# An antibody Fv against a Bacillus core-binding domain

The binder covered a mostly helical surface of a core-binding (CB) domain-containing protein from Bacillus, where aromatic side chains lay among polar and charged ones.

Target sequence: MYKIVMQEFLDDRELRNLSKHTLKSYKEILKRFESFCVNKGIFDTDKVTSKVAKEFFIYCKHELKNSISTINEKNRTLKVYFKYLEEGIVEENPFKKIKFSKEDTITDVLTDE

Starting Fv: VH: EVQLVESGGGLVQPGGSLKLSCAASGFTSIFDVDNWVRQAPGKGLEWVARIQSSFFGGDTYYADSVKDRFTISRDDSKNTAYLQMNNLKTEDTAVYYCARNNPRTFVYAAYWGQGTLVTVSS VL: QTVVTQEPSLTVSPGGTVTLTCGSSTGDVGDGHYANWVQQKPGQAPRGLIGSTDSRQSGTPARFSGSLLGGKAALTLSGVQPEDEAEYYCLLLQPNSAVFGGGTKLTVL

Predicted structure:
Amino acid sequence: MYKIVMQEFLDDRELRNLSKHTLKSYKEILKRFESFCVNKGIFDTDKVTSKVAKEFFIYCKHELKNSISTINEKNRTLKVYFKYLEEGIVEENPFKKIKFSKEDTITDVLTDE
Amino acid sequence: EVQLVESGGGLVQPGGSLKLSCAASGFTSIFDVDNWVRQAPGKGLEWVARIQSSFFGGDTYYADSVKDRFTISRDDSKNTAYLQMNNLKTEDTAVYYCARNNPRTFVYAAYWGQGTLVTVSS
Amino acid sequence: QTVVTQEPSLTVSPGGTVTLTCGSSTGDVGDGHYANWVQQKPGQAPRGLIGSTDSRQSGTPARFSGSLLGGKAALTLSGVQPEDEAEYYCLLLQPNSAVFGGGTKLTVL
């Protein structure tokens, strides 16, 4: 279940002196991503692929109308989270190769409505 | 925002078949997820089936009570979901609703049609 | 087979506060169950109110809030109005299914 691992991650980041504001932001981003995964039928973090990660940013851009700055913030958080999960939950970080900024052409290529 | 209209209900004998339709109009999304939910007379809601959008691969899921008898499908070009019901039993008698998620709020059964009555009786 | 349990009925005075709960036979309900709350008034189709534990649908009044409470999903109505008299269903998501609770009939007196 996503929640048990998410809380362990947030506790780990709190021990690393992340601010209350940053932890709240992390929780909101991770909760949004996990709800997106559930909405597409993925309930296990080890089933999240790089394709799913790219689809999430398409969703953020087209459904949520997120700015590039907001998408980059989400990408940064998800990269950190899934790097933490590489410690026994996932084999490879699905966000590892997803680029930041306006040069993230993967997001632009996948489609508009 | 979105309107859902079910059709195809009616009276059928045990062992028979019906196909329900759920036509959607208004605001739609490529991330829409559709459900069939039924309500037997005087009873509560029972989830029946779910279909993901084609964008997500169109995966389907069923309640154990209807597995192998019911098939959910969707035609995205018509913005219509279907429920093919085979080998109907008297316990399948219910009002059948379609329900659609809100992909922005993740309210899973956010929008509902008015329902169509299926009666399975000798 | 998962059973989702809700109070069969509750009564609240107008302006009062009431909390409806939603438990699972498989154990504690958490964020990983993505609890939804659905309202059904007599003779009407259901209406979605809240999903993912605490996310309000557009048009859901602010007096409705969702949370986790004591190993259950919870729907709290603060400042209840006469029009809130309805049946309220909890829906819990699972990997290959979804399960409704039996519903709570809320009476406003």

All structures and binding outcomes here came from computation, and none was measured. Numbering is sequential along each chain. Binder residues carry the label VH or VL, and unlabelled residues belong to the target.

In the starting model, CDR-H3 lay across the target helix bearing Arg32, Ser35, Phe36 and Asn39, and reached Tyr59 and Glu63. CDR-H1 also met Tyr59 and Glu63, while CDR-H2 covered Phe36, Lys40, Glu55 and Ile58. VL sat against Lys3, Lys31, Ser35, Val38 and Phe43. Each step was compared with its parent, the best design up to that point.

## CDR-H3 and the Ser35 to Asn39 stretch

Step 1 changed VH phenylalanine 106 to threonine, and predicted affinity went up. The ring had rested against Arg32, Ser35, Phe36, Asn39 and Tyr59, whereas threonine kept only Ser35. Its neighbours gained, however: VH Phe31 reached Phe36, and VH Phe56 and VH Tyr108 settled against Asn39. The bulky ring may have been holding those residues away from the surface. This variant became the parent.

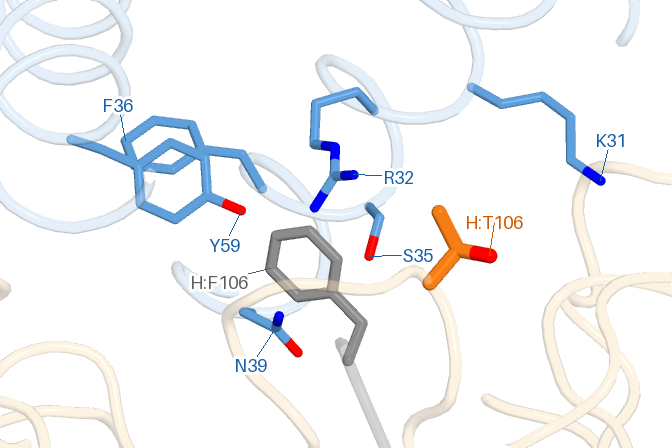
VH phenylalanine 106 (gray) to threonine (orange), with target Lys31, Arg32, Ser35, Phe36, Asn39 and Tyr59 in blue. Here and below, any dashes link polar atoms that lie close in one sampled model; the discussion ignores those that don't recur across predictions.

Step 2, VH tyrosine 108 to proline, read to me as a gain for predicted binding. Tyrosine had hydrogen-bonded to Ser35 and lain along Ser35, Val38 and Asn39, while proline only grazed Asn39. The Fv shifted, VL Ser52 gained a hydrogen bond to Ser35, and some VH packing on Phe36 and Asn39 disappeared. The contacts alone did not explain the gain, though proline may have stiffened the loop in a useful shape. It was carried forward with VH Thr106.

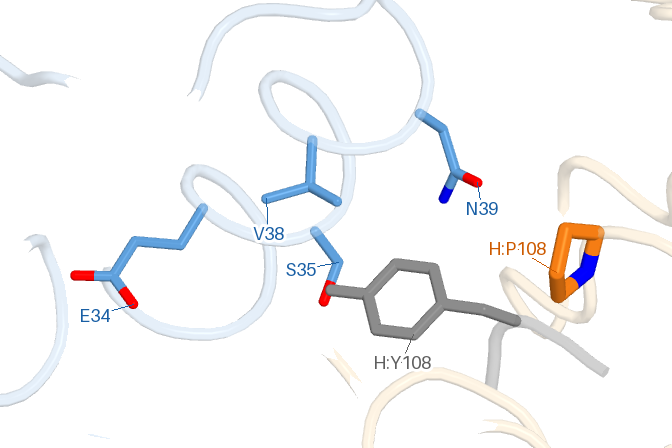
VH tyrosine 108 to proline, beside target Glu34, Ser35, Val38 and Asn39.

Step 3 set VH valine 107 to leucine against the parent, and the predicted advantage went to the parent. Neither side chain held a steady contact with the target. The CDR-H3 backbone gained hydrogen bonds to Asn39, but VL Ser52 lost its bond to Ser35 and VL Asp54 its salt bridge to Lys31. The cost therefore seemed indirect, and the change was dropped.

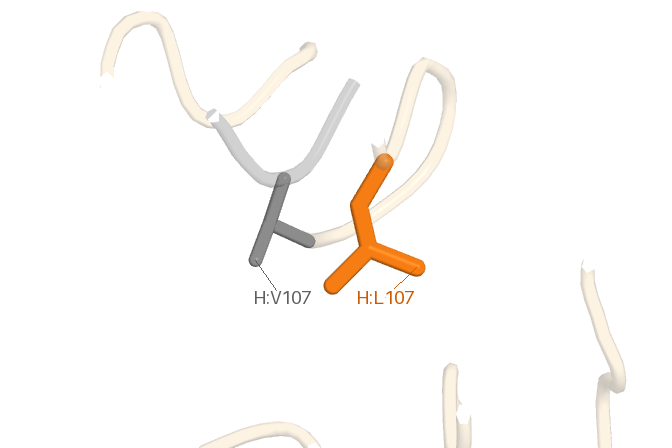
VH valine 107 to leucine, with no target residue near enough to draw.

## CDR-L1 near the target's N-terminus

In step 4, the computed outcome of VL glycine 30 to serine was a loss of engagement. Glycine had brushed Lys3, and serine found no steady partner. The VL links to Ser35 and Lys31 again disappeared while CDR-H3 picked up contacts. Glycine allows backbone shapes that other residues resist, and this loop may have needed one of them. The parent stayed.

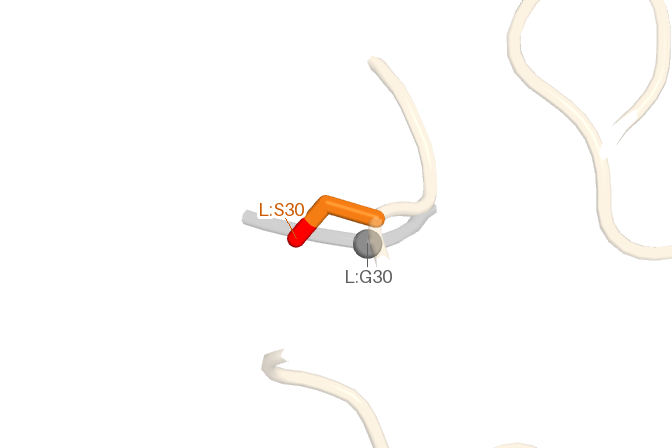
VL glycine 30 to serine, with the old binder overlaid on the new pose and no target residue close enough to show.

## CDR-H3 between Arg32 and Glu63

After step 5, VH arginine 104 to glutamate, the Fv was predicted to bind far more loosely. Arginine had lain against Glu63 and hydrogen-bonded to its backbone. Glutamate kept only the bond from its own backbone to Arg32. The pose moved, taking VH Phe31 off Glu63 and the CDR-H2 phenylalanines off Glu55. Repulsion between the new carboxylate and Glu63 was a plausible cause. The change was discarded.

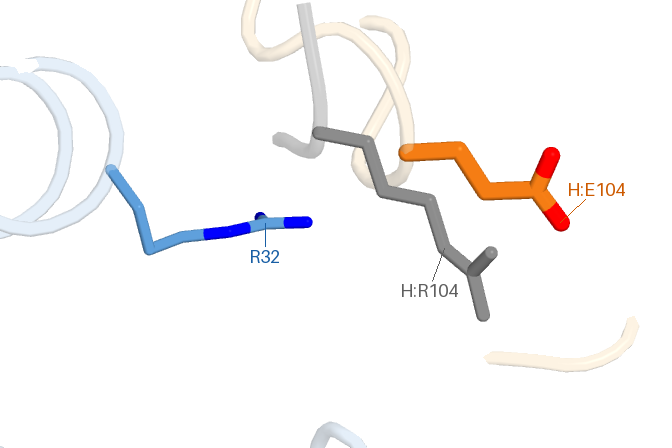
VH arginine 104 to glutamate near target Arg32, with the old binder overlaid on the new pose.

Step 6 combined VH arginine 104 to glutamine, VH threonine 106 to leucine and VH valine 107 to leucine, and predicted affinity rose. Glutamine hydrogen-bonded to both the side chain and backbone of Glu63, while its own backbone bonded to Arg32 and now Tyr59 too. Where threonine had met only Ser35, VH Leu106 also covered Phe36, Asn39 and Tyr59 and made a backbone hydrogen bond to Asn39. VH Leu107 just skimmed Ser35. Elsewhere, VH Asn101 gained a hydrogen bond to Asn39, and VL Tyr34 moved its bond from Glu34 to Ser35.

VH Leu106 may have filled the original phenylalanine's site with less crowding, but this step could not divide the credit. All three changes entered the new parent, including VH Leu107, which had been unfavorable alone.

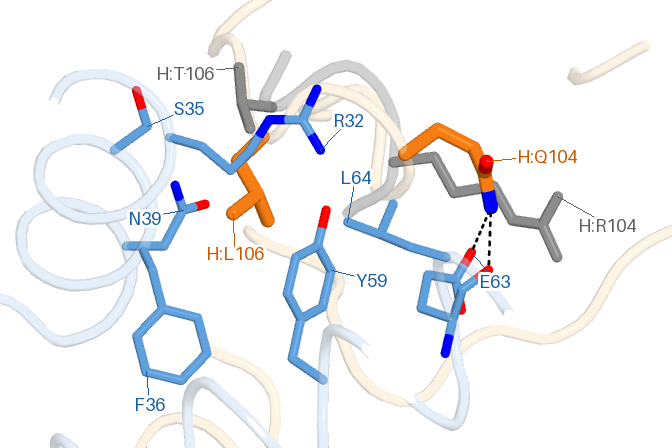
VH arginine 104 to glutamine and VH threonine 106 to leucine, among target Arg32, Ser35, Phe36, Asn39, Tyr59, Glu63 and Leu64.

## CDR-L3 at Phe43

I read step 7, VL leucine 93 to methionine, as a loss for modelled binding. Both side chains rested on Phe43, in a target loop. With methionine present, VL Tyr34 gave up its packing and hydrogen bond at Ser35 and met Tyr2 and Phe43 instead. Branched leucine may have organized this corner better than the more flexible methionine, and it was retained.

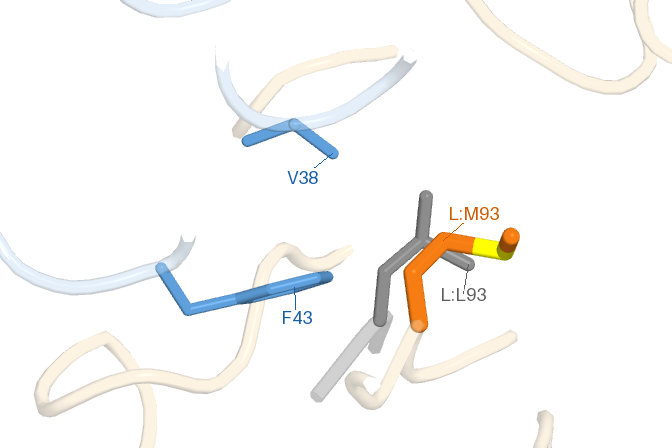
VL leucine 93 to methionine, beside target Val38 and Phe43.

## The VH loops at Tyr59 and Asn39, and CDR-L2

Step 8 compared VH glutamine 104 to arginine with the parent, and the prediction favored the parent. Arginine still reached Glu63 and its backbone, but lacked glutamine's hydrogen bond to the side chain and the backbone bond to Arg32. VH Pro103 also lost its backbone bond to Tyr59, and VL Tyr34 left Ser35. This reversal isolated one part of step 6: in this loop, a neutral amide apparently fitted better than a longer, positive side chain, even beside an acid. Glutamine stayed.

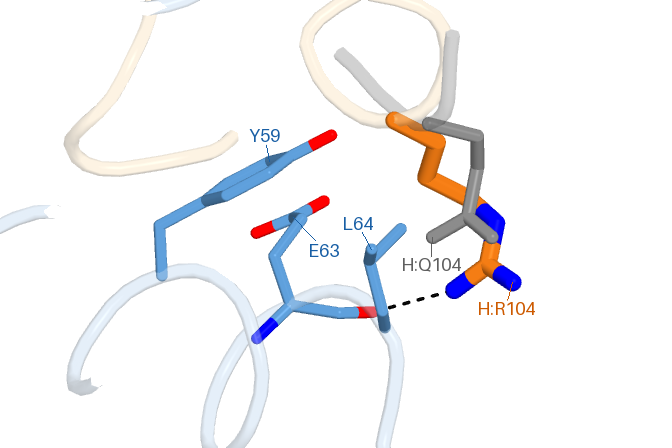
VH glutamine 104 to arginine, with target Tyr59, Glu63 and Leu64.

Step 9 joined VH valine 33 to asparagine, VH proline 108 to serine and VL serine 55 to threonine, and the computed outcome was a large loss. In CDR-H1, VH Asn33 replaced valine's packing on Asn39 with hydrogen bonds. Neither residue at VH 108 held a steady contact, and VL Thr55 kept serine's bond to Lys31. Farther off, VL Tyr34 lost Ser35 and VL Ser52 lost Lys3. Burying a polar amide or freeing the loop from proline could have been costly, but the effects were not separable. None of the changes was kept.

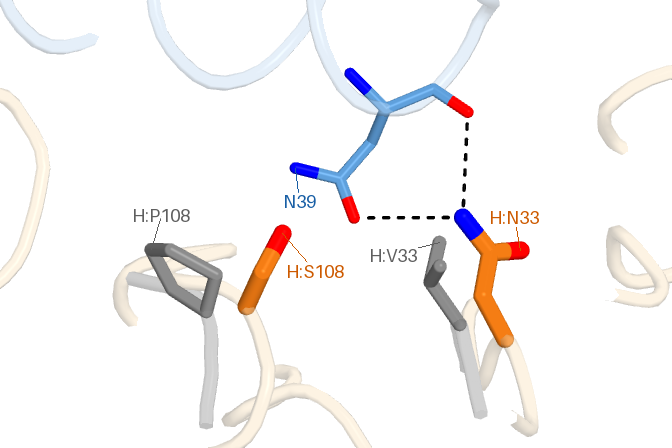
VH valine 33 to asparagine and VH proline 108 to serine, with target Asn39.

## CDR-L1 and the VH contacts around Phe36

After step 10, VL glycine 30 to glutamate, the Fv was expected to bind more loosely. In this parent, glycine made a backbone-to-backbone hydrogen bond with Ile4. Glutamate lost it and only brushed Met1 and Ile4, while VL Tyr34 came away from Glu34 and Ser35. As with serine, adding a side chain seemed to disturb the loop's fit, so glycine remained.

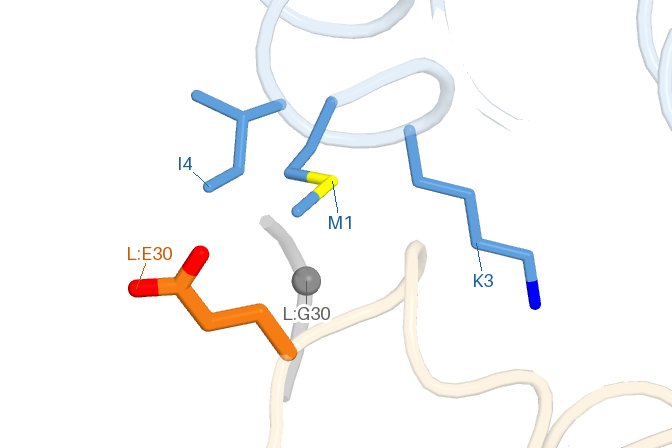
VL glycine 30 to glutamate, near target Met1, Lys3 and Ile4.

Step 11 changed VH phenylalanine 56 to valine, VH glutamine 104 to aspartate and VL tyrosine 34 to arginine, and predicted affinity fell sharply. The phenylalanine had covered Phe36, Asn39 and Lys40, whereas valine scarcely reached Lys40 and Glu55. Aspartate lost glutamine's bonds to Tyr59 and Glu63. Arginine lay on Phe43, away from tyrosine's place along Glu34, Ser35 and Val38, and the pose shifted. Both the missing rings and the added acid were plausible contributors. The parent stood.

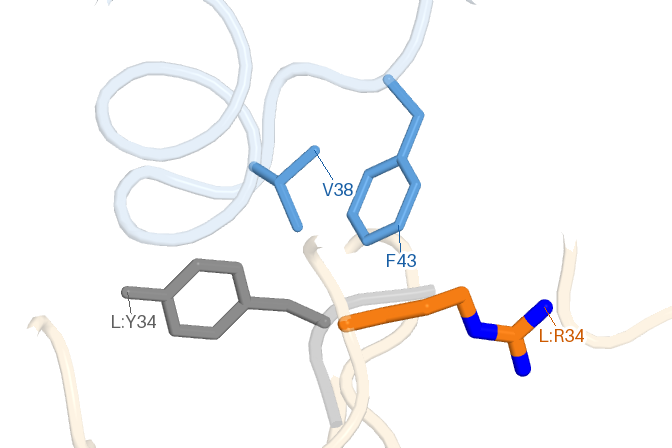
VL tyrosine 34 to arginine near target Val38 and Phe43, with the old binder overlaid on the new pose.

Step 12 set VH glutamine 104 to glutamate, VH leucine 106 to phenylalanine and VL glycine 30 to alanine against the parent, which kept a large predicted advantage. Glutamate again held only the backbone bond to Arg32. Phenylalanine covered leucine's partners plus Arg32, but lost the backbone bond to Asn39, and VH Phe56 and VH Asn101 also left Asn39. Alanine traded the Ile4 bond for a backbone bond to Lys3. The result fitted earlier ones at these positions without singling out a cause, and the variant was set aside.

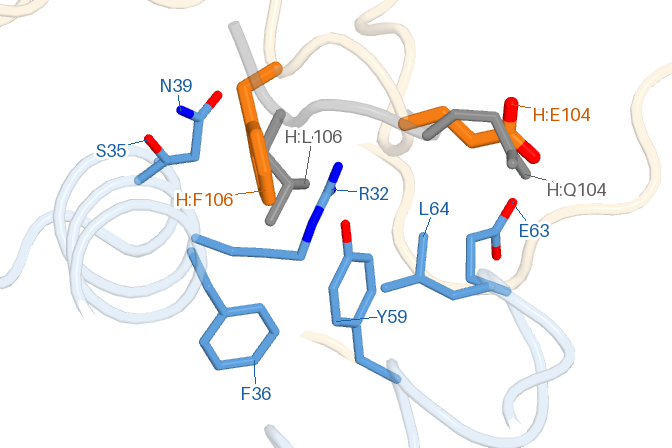
VH leucine 106 to phenylalanine and VH glutamine 104 to glutamate, among target Arg32, Ser35, Phe36, Asn39, Tyr59, Glu63 and Leu64.

In step 13, the modelled outcome of VL aspartate 31 to threonine was weaker engagement. Aspartate had hydrogen-bonded to the Met1 backbone and rested on Ile4. Threonine lay against Lys3 instead, and VL Asp54 lost its salt bridge to Lys27. A carboxylate may have better suited the positively charged start of the target chain. Aspartate was kept.

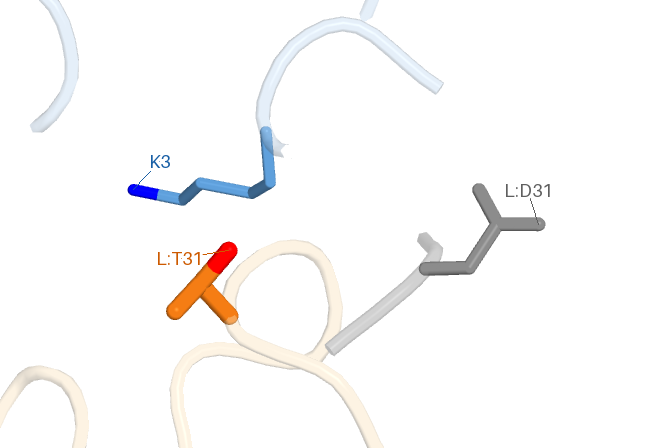
VL aspartate 31 to threonine near target Lys3, with the old binder overlaid on the new pose.

## CDR-H1 at Tyr59 and Glu63

After step 14, VH phenylalanine 31 to arginine, predicted binding was much looser. The ring had packed against Tyr59 and Glu63. Arginine made no lasting contact, despite the opposite charge on Glu63, and VH Pro103 lost its backbone bond to Tyr59. The site appeared to reward a flat, nonpolar surface more than a complementary charge. The change was not adopted.

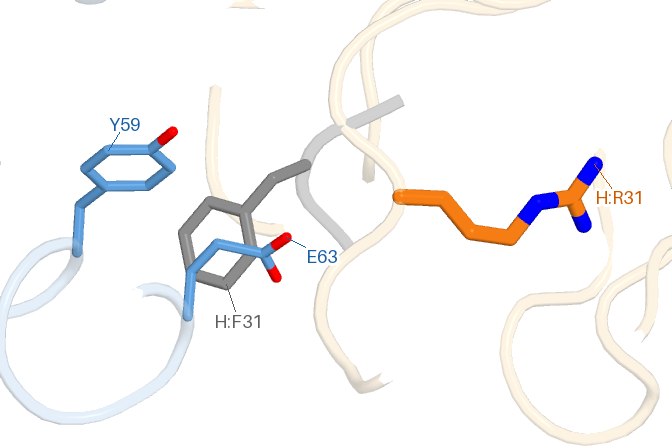
VH phenylalanine 31 to arginine, with target Tyr59 and Glu63.

## The whole interface

The best design was the one from step 6, predicted to bind far better than the start. It differed only in CDR-H3, carrying VH Gln104, VH Leu106, VH Leu107 and VH Pro108, and its interface was modelled with confidence.

Final Fv: VH: EVQLVESGGGLVQPGGSLKLSCAASGFTSIFDVDNWVRQAPGKGLEWVARIQSSFFGGDTYYADSVKDRFTISRDDSKNTAYLQMNNLKTEDTAVYYCARNNPQTLLPAAYWGQGTLVTVSS VL: QTVVTQEPSLTVSPGGTVTLTCGSSTGDVGDGHYANWVQQKPGQAPRGLIGSTDSRQSGTPARFSGSLLGGKAALTLSGVQPEDEAEYYCLLLQPNSAVFGGGTKLTVL

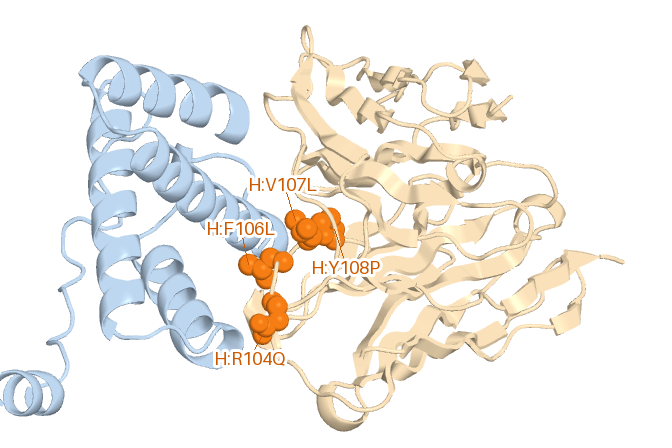
The final complex, with the target pale blue, the binder pale orange and the side chains that differ from the start as orange spheres.

The predictions favored a binder that covered Phe36, Asn39 and Tyr59 with hydrophobic side chains while satisfying nearby hydrogen bonds. That meant an aromatic ring at VH 31, a neutral amide at VH 104 facing Glu63, and proline over tyrosine at VH 108. Leucine at VH 106, the phenylalanines at VH 55 and VH 56, and VH Asn101 completed the patch, though their individual contributions were not isolated. On the VL side, the models favored glycine at 30 and aspartate at 31 against the target's N-terminus, and leucine at 93 on Phe43. VL Tyr34 on Ser35 and VL Asp54 between Lys27 and Lys31 made contacts that weaker variants often lost.

The predictions argued most consistently against an acid at VH 104, since every variant carrying one fared far worse. They also disfavored arginine at VH 31, phenylalanine at VH 106 and each side chain tried at VL 30. On this surface, fit with the neighbouring loops seemed to matter more than a residue's own spread of contacts or an opposite charge.